# Substitutions in a minibinder against a Muribaculaceae CBS domain-containing protein

The target was a CBS domain-containing protein from Muribaculaceae.

Target sequence: MIPTHMDAIHISTARRIMEENEFSVSFLTAAGEIRHIDRAVSLRYDYLTGTRNIKCLFDDRPPNIRRIRDVFIYEINDIEVYI

Starting binder: MDKENLEALERMAKNWPEGGQAFLQRVISWQKANPDSSTEEFARAFREIAEEFAKANPDDAFLQEIAAGVLNQ

In silico complex, binder last:
Amino acid sequence: MIPTHMDAIHISTARRIMEENEFSVSFLTAAGEIRHIDRAVSLRYDYLTGTRNIKCLFDDRPPNIRRIRDVFIYEINDIEVYI
Amino acid sequence: MDKENLEALERMAKNWPEGGQAFLQRVISWQKANPDSSTEEFARAFREIAEEFAKANPDDAFLQEIAAGVLNQ
Repeated sequence: MIPTHMDAIHISTARRIMEENEFSVSFLTAAGEIRHIDRAVSLRYDYLTGTRNIKCLFDDRPPNIRRIRDVFIYEINDIEVYI
Repeated sequence: MDKENLEALERMAKNWPEGGQAFLQRVISWQKANPDSSTEEFARAFREIAEEFAKANPDDAFLQEIAAGVLNQ
């Protein structure tokens, strides 16, 4: 279902976007700090821990792999995520 | 502690389930009361508050997931 105003997307939609696309993401680390990655692809989601490995892509350096938690994501493609 | 971090927490609080909002408001309150805290001090407070809320609310699945994410090794 598409939101009328596109103010935010539900986390289930954010998960689908991540599974099907290259995306930008803003999230909270386990230490409570914000981070933003401009280009990433989802590699693997671990249902038991609620964690996701993402491959962070850069134009001018090698990619790196980062583990994040879906519930700590607050923006995907600069669109706010609600739970 | 970074003002951008506080602003992000405030935005997240509006978008989280009710129990998670209470947790984030407590974190926000701690940060406001401790404006000179180091990153390490804030991280400890964040973890301690997450543990406190999970203990106080054993039936809140979202708070359990938050605490697991914060404390996960």

All structures and binding effects described here were predicted by computation, not measured.

## 1. A68D

Introduced into the starting binder, A68D was a predicted improvement for binding. On binder helix 4, A68 had made no stable contact with the target, whereas aspartate formed a salt bridge with target R69. That charge pair probably accounted for the gain. The mutant became the reference, the best design so far and the one on which further substitutions were made.

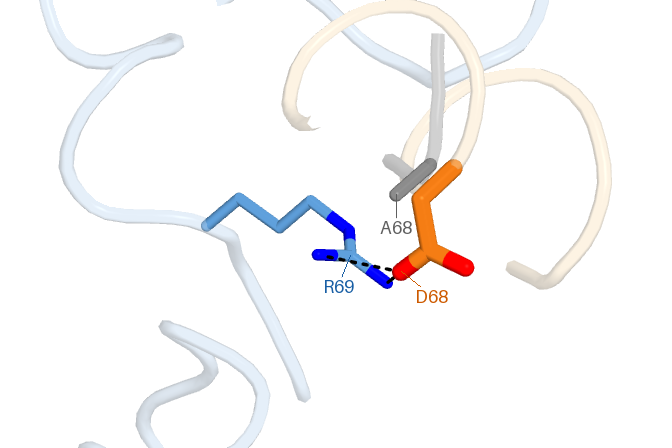
A68D beside target R69, with the old side chain in gray, the new one in orange and the target residue in blue. The close-ups each come from a single predicted structure, whose polar contacts are dashed; the discussion ignores those that don't recur across predictions.

## 2. E18P

Given E18P, the mutant was expected to roughly equal the reference in binding. Neither glutamate nor proline at this helix 2 position engaged the target, and proline may have been tolerated because it sat at the start of the helix. The reference was unchanged.

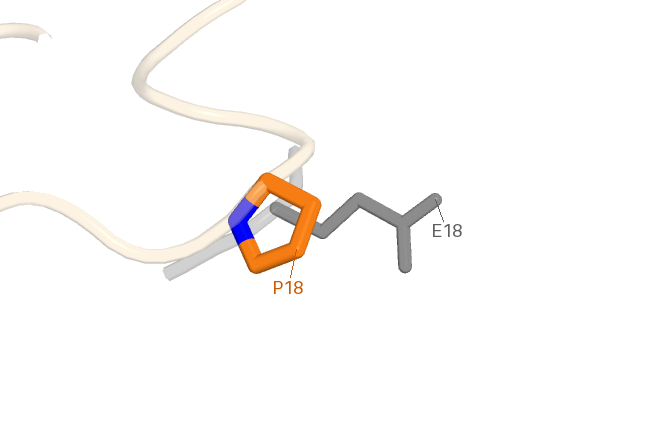
E18P, with no target residue near enough to be drawn.

## 3. N5F

With N5F, predicted binding went down sharply. Binder N5, on helix 1, had hydrogen-bonded to the backbone of target G32 and I34 while resting against I34. Phenylalanine could not be placed reliably. Its ring cannot make those hydrogen bonds and may have been too bulky so near the target's main chain. Asparagine stayed.

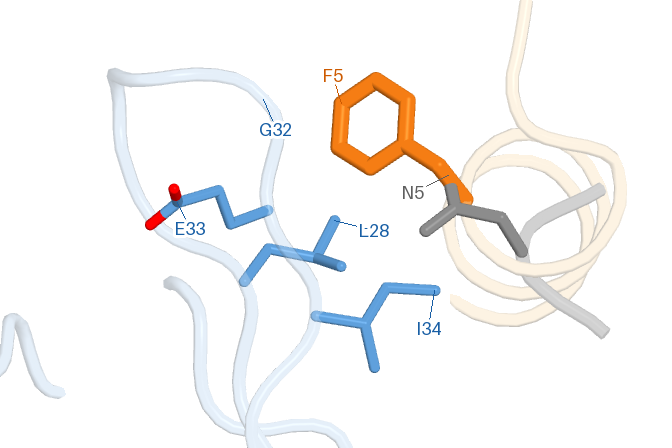
N5F with target L28, G32, E33 and I34.

## 4. N72V

For N72V, the computed verdict was a severe impairment of binding, and it was dropped. Both side chains, in the binder's C-terminal loop, only grazed target R69. Elsewhere, binder D68 lost its salt bridge to R69, and binder F46 lost contact with target A30. A β-branched residue may have disturbed the end of helix 4, although the contacts did not fully explain so large an effect.

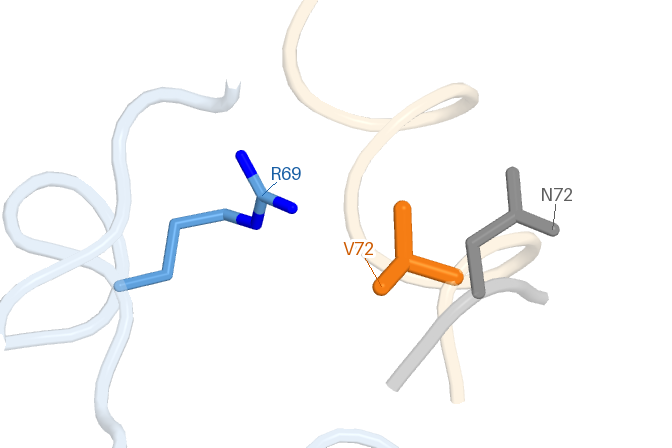
N72V beside target R69.

## 5. F42L+F62L+G69V

Modelled binding after F42L+F62L+G69V was worse than that of the reference. On binder helix 3, F42 had lain against target G32, whereas leucine merely brushed target A31, G32 and E33. On helix 4, L62 kept target I83 but gave up target V71. Binder V69 pressed against target R69 and F72, which glycine had scarcely reached, and the salt bridge from binder D68 disappeared. Either the smaller aromatic surface or the broken charge pair could have been responsible. None of the three was kept.

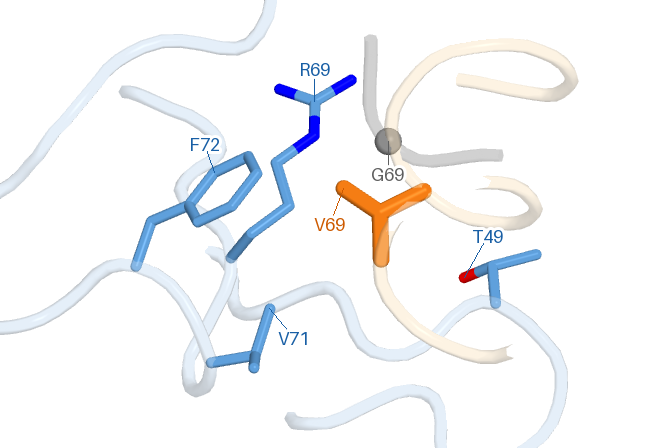
G69V with target T49, R69, V71 and F72.

## 6. A43L

A43L was a major setback for predicted binding and was discarded. The methyl group of binder A43, on helix 3, had sat against target A31, and the leucine had no trustworthy modelled position. The helix probably approached this target loop too closely to admit a larger side chain.

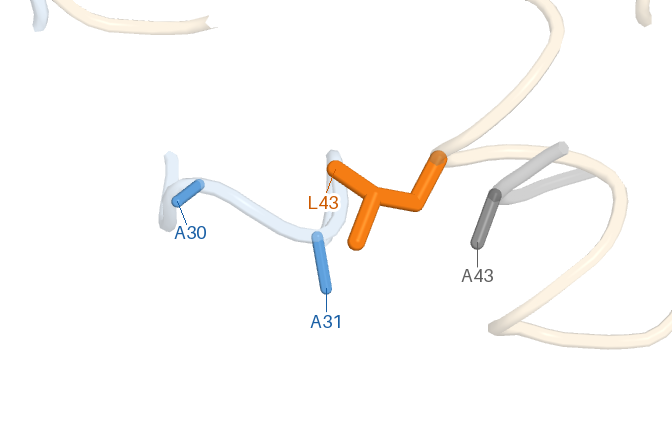
A43L with target A30 and A31.

## 7. N15L

Given N15L, the mutant was expected to fall short of the reference in binding. At the end of binder helix 1, leucine preserved the packing against target Y82 and the main-chain hydrogen bond with target I83. However, it could only lean on target E80, to which asparagine had hydrogen-bonded. Offering a carboxylate hydrocarbon in place of a donor was the likely cost, and N15 remained.

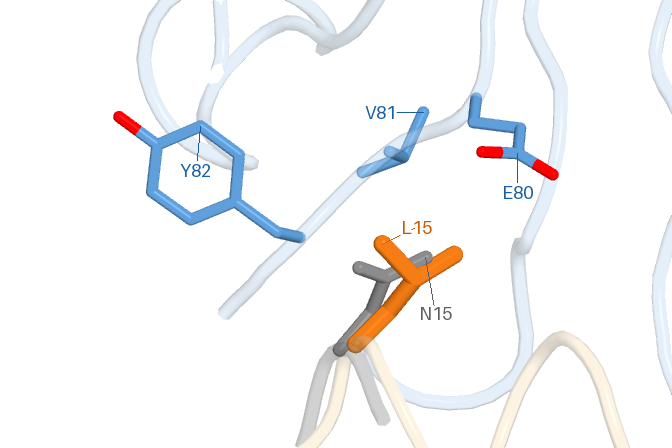
N15L with target E80, V81 and Y82.

## 8. D68N

When D68N was made, computed binding went down. Asparagine has nearly the shape of aspartate but no charge, and it held no lasting contact with the target. Binder T39 gained packing against target E33, and binder G69 a backbone hydrogen bond to target R69, but these apparently did not replace the salt bridge. Together with the first mutant, this argued that the charge mattered. D68 was retained.

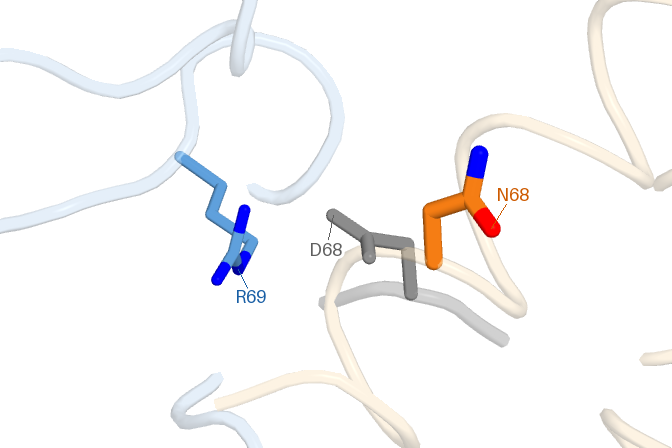
D68N beside target R69.

## 9. I66F

The predicted verdict on I66F was impaired binding, so it was set aside. Both residues at this helix 4 position packed against target F72, but with phenylalanine present, binder W16 lost its own contact with F72. The larger ring seemed to crowd a hydrophobic patch shared between binder residues.

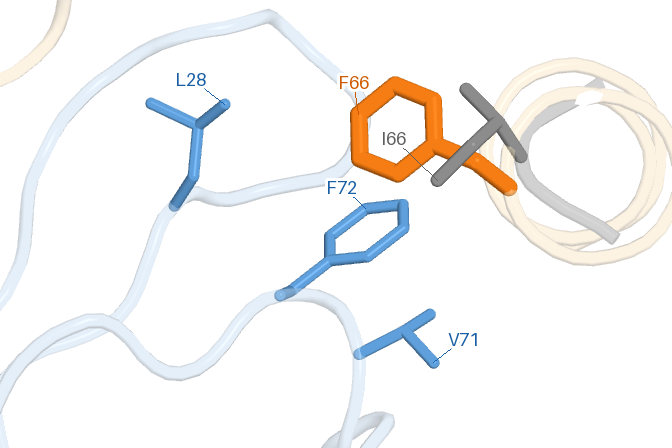
I66F with target L28, V71 and F72.

## 10. I66V

Binding after I66V was predicted to be better than that of the reference. Valine met target F72 as isoleucine had, so the contacts alone did not explain the gain. The order of valine, then isoleucine, then phenylalanine suggested a tight space that suited the smaller side chain. The reference now carried I66V+A68D.

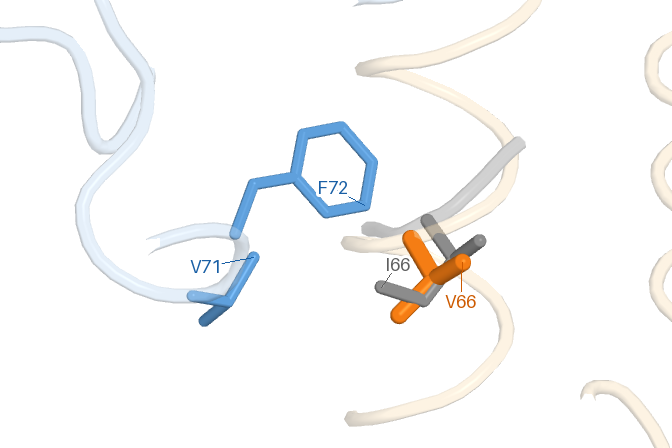
I66V with target V71 and F72.

## 11. A8L+F62L+E65Q

Introduced together, A8L+F62L+E65Q were a large setback for modelled binding. On binder helix 1, L8 added target L28 to alanine's contacts with target I34 and Y74. On helix 4, L62 still met target V71 and I83, and Q65 still met V71. Binder F46 even gained target F72, and binder D68 gained target T49.

Against this, binder N5 lost its hydrogen bond to the backbone of target I34, binder L9 left target L28, and binder F46 left target A31. The bulkier L8 may have shifted helix 1, but no substitution was tested alone. All were dropped.

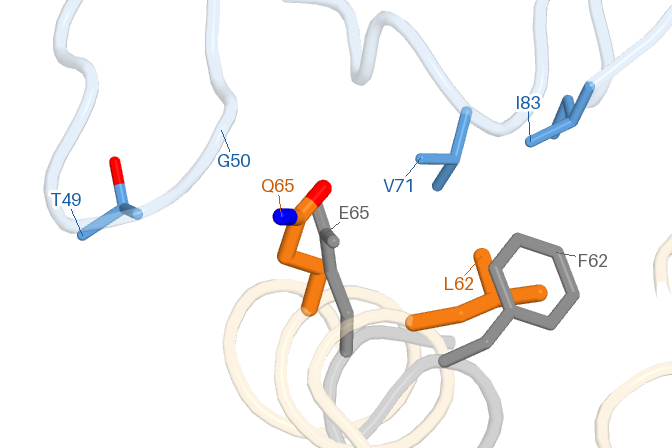
E65Q and F62L with target T49, G50, V71 and I83.

## 12. R11K

With R11K, the mutant was expected to bind about as well as the reference. On binder helix 1, R11 had lain against target Y74 and formed salt bridges with target E75 and E80. Lysine touched all of these but paired only with E75, while binder K14 took over E80. That exchange may have cushioned the change, even though binder E4 and A8 slipped off target I34. The reference kept arginine.

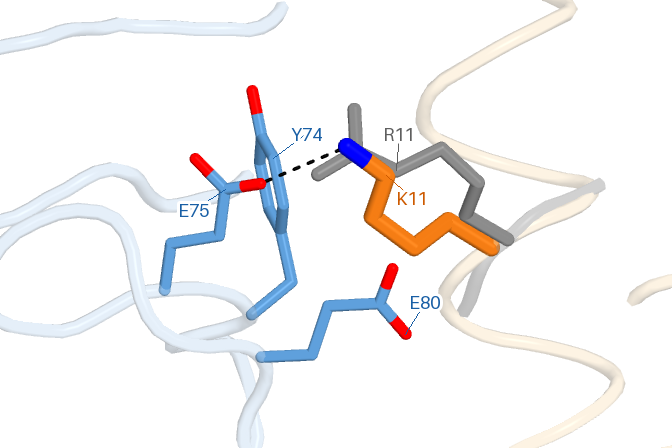
R11K with target Y74, E75 and E80.

## 13. E4D+K14Q+F46R

Making E4D+K14Q+F46R lowered predicted binding, and the set was not adopted. On binder helix 3, F46 had covered target L28, A30, A31 and G32. Arginine hydrogen-bonded to the A30 backbone but packed only against G32. On binder helix 1, D4 barely reached target I34, where glutamate had packed, and Q14 skimmed target T4 and H5, where lysine had held no contact. Binder A8, A43 and V70 also lost target I34, A31 and F72, respectively. The missing ring was a plausible cause, though this mutant could not separate the three changes.

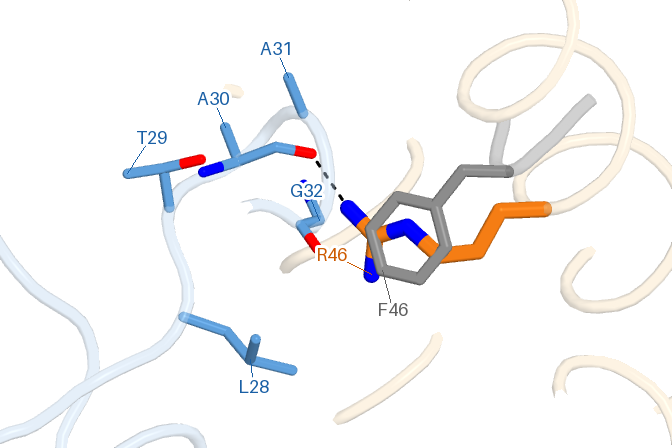
F46R with target L28, T29, A30, A31 and G32.

## 14. F46A

For F46A, the computed verdict was impaired binding. Alanine made no persistent target contact, and binder A8, A43 and V70 lost the same contacts as in the previous mutant. Removing the ring was therefore enough to produce those losses, suggesting that it both covered the target surface and helped seat the surrounding helices. F46 stayed.

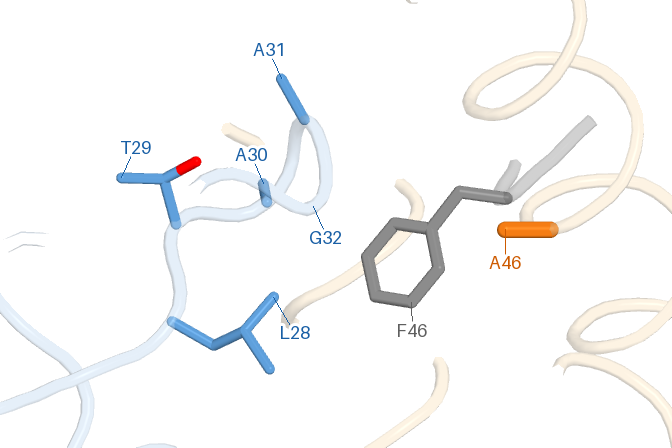
F46A with target L28, T29, A30, A31 and G32.

## 15. N5Q+V27S+T39K

Predicted binding after N5Q+V27S+T39K was better than that of the reference. Binder Q5 kept the hydrogen bond to the backbone of target G32 and packed against target I34 instead of hydrogen-bonding to it. Binder position 27, on helix 2, had no steady contact before or after, and position 39, on helix 3, only brushed target E33 in either form. Binder A8 lost target I34, and binder V70 lost target F72.

Unlike phenylalanine, glutamine preserved an amide for the target backbone, but the contacts did not reveal the source of the gain. All three substitutions entered the reference.

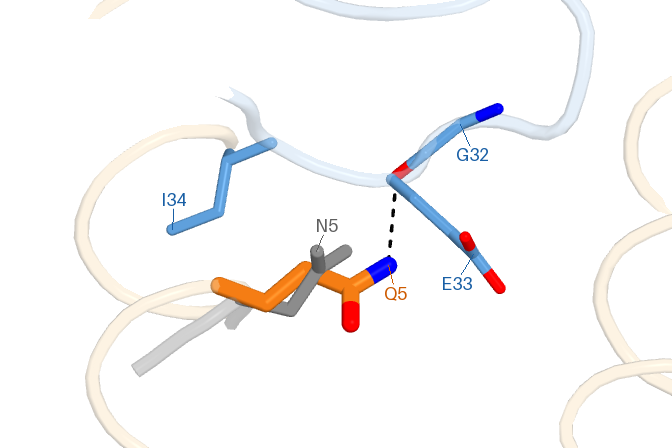
N5Q with target G32, E33 and I34.

## 16. R11K

Introduced into this newer reference, R11K was a setback for predicted binding and was not kept. Here binder R11 had rested on target Y74 and formed a salt bridge only with target E75. Lysine retained both interactions and added packing against target E75 and E80. Binder K14 paired with target E80, binder N15 reached target V81, and binder V70 regained target F72. These contacts did not explain the decline, but the result showed that a substitution neutral in one background could be unfavorable in another.

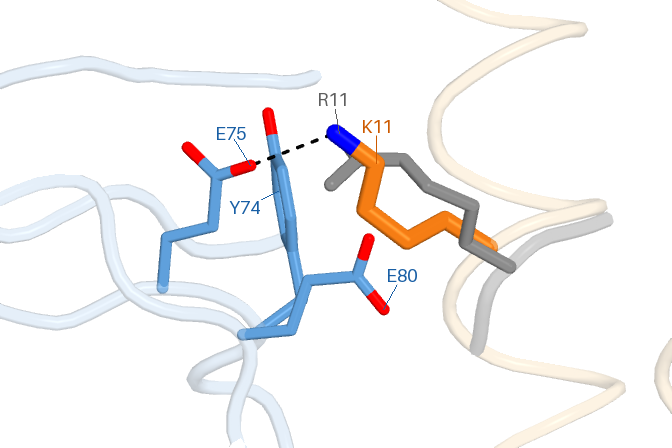
R11K with target Y74, E75 and E80.

## The final design and what the target wants

The best design was mutant 15, carrying N5Q+V27S+T39K+I66V+A68D. It was predicted to bind far better than the starting binder, and its interface was modelled with confidence.

Final binder: MDKEQLEALERMAKNWPEGGQAFLQRSISWQKANPDSSKEEFARAFREIAEEFAKANPDDAFLQEVADGVLNQ

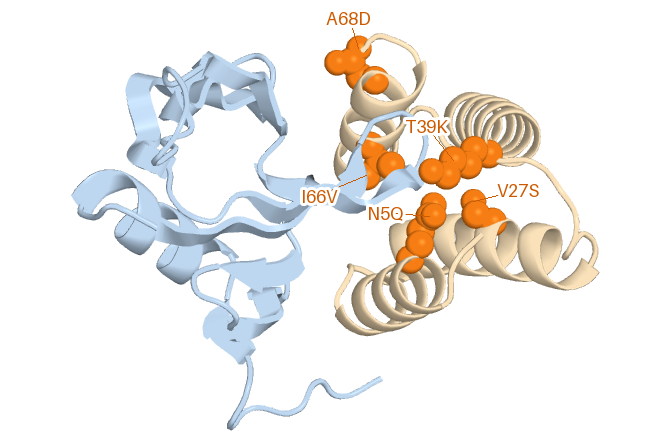
The whole final complex, with the target in pale blue, the binder in pale orange and side chains that differ from the start as orange spheres.

The predictions favored a hydrophobic center. Binder A8, L9 and M12 together covered target L28, F72 and Y74, while binder W16, P17, F62 and V66 covered target V71, F72 and I83. Binder F42, A43 and F46 lay over target A30 to G32. Size mattered in both directions: phenylalanine was preferred at binder position 46, but alanine at 43 and valine at 66.

Around that center, the predictions favored matched polar groups: an amide at binder position 5 for the backbone of target G32, asparagine at 15 for target E80, and aspartate at 68 for target R69. Arginine was the safer choice at binder position 11, facing target Y74 and E75.

They argued against added bulk at binder positions 43 and 66, hydrophobic replacements for the amides at 5, 15 and 72, and removal of the ring at 46 or the charge at 68. Extra contacts alone were no assurance of better predicted binding.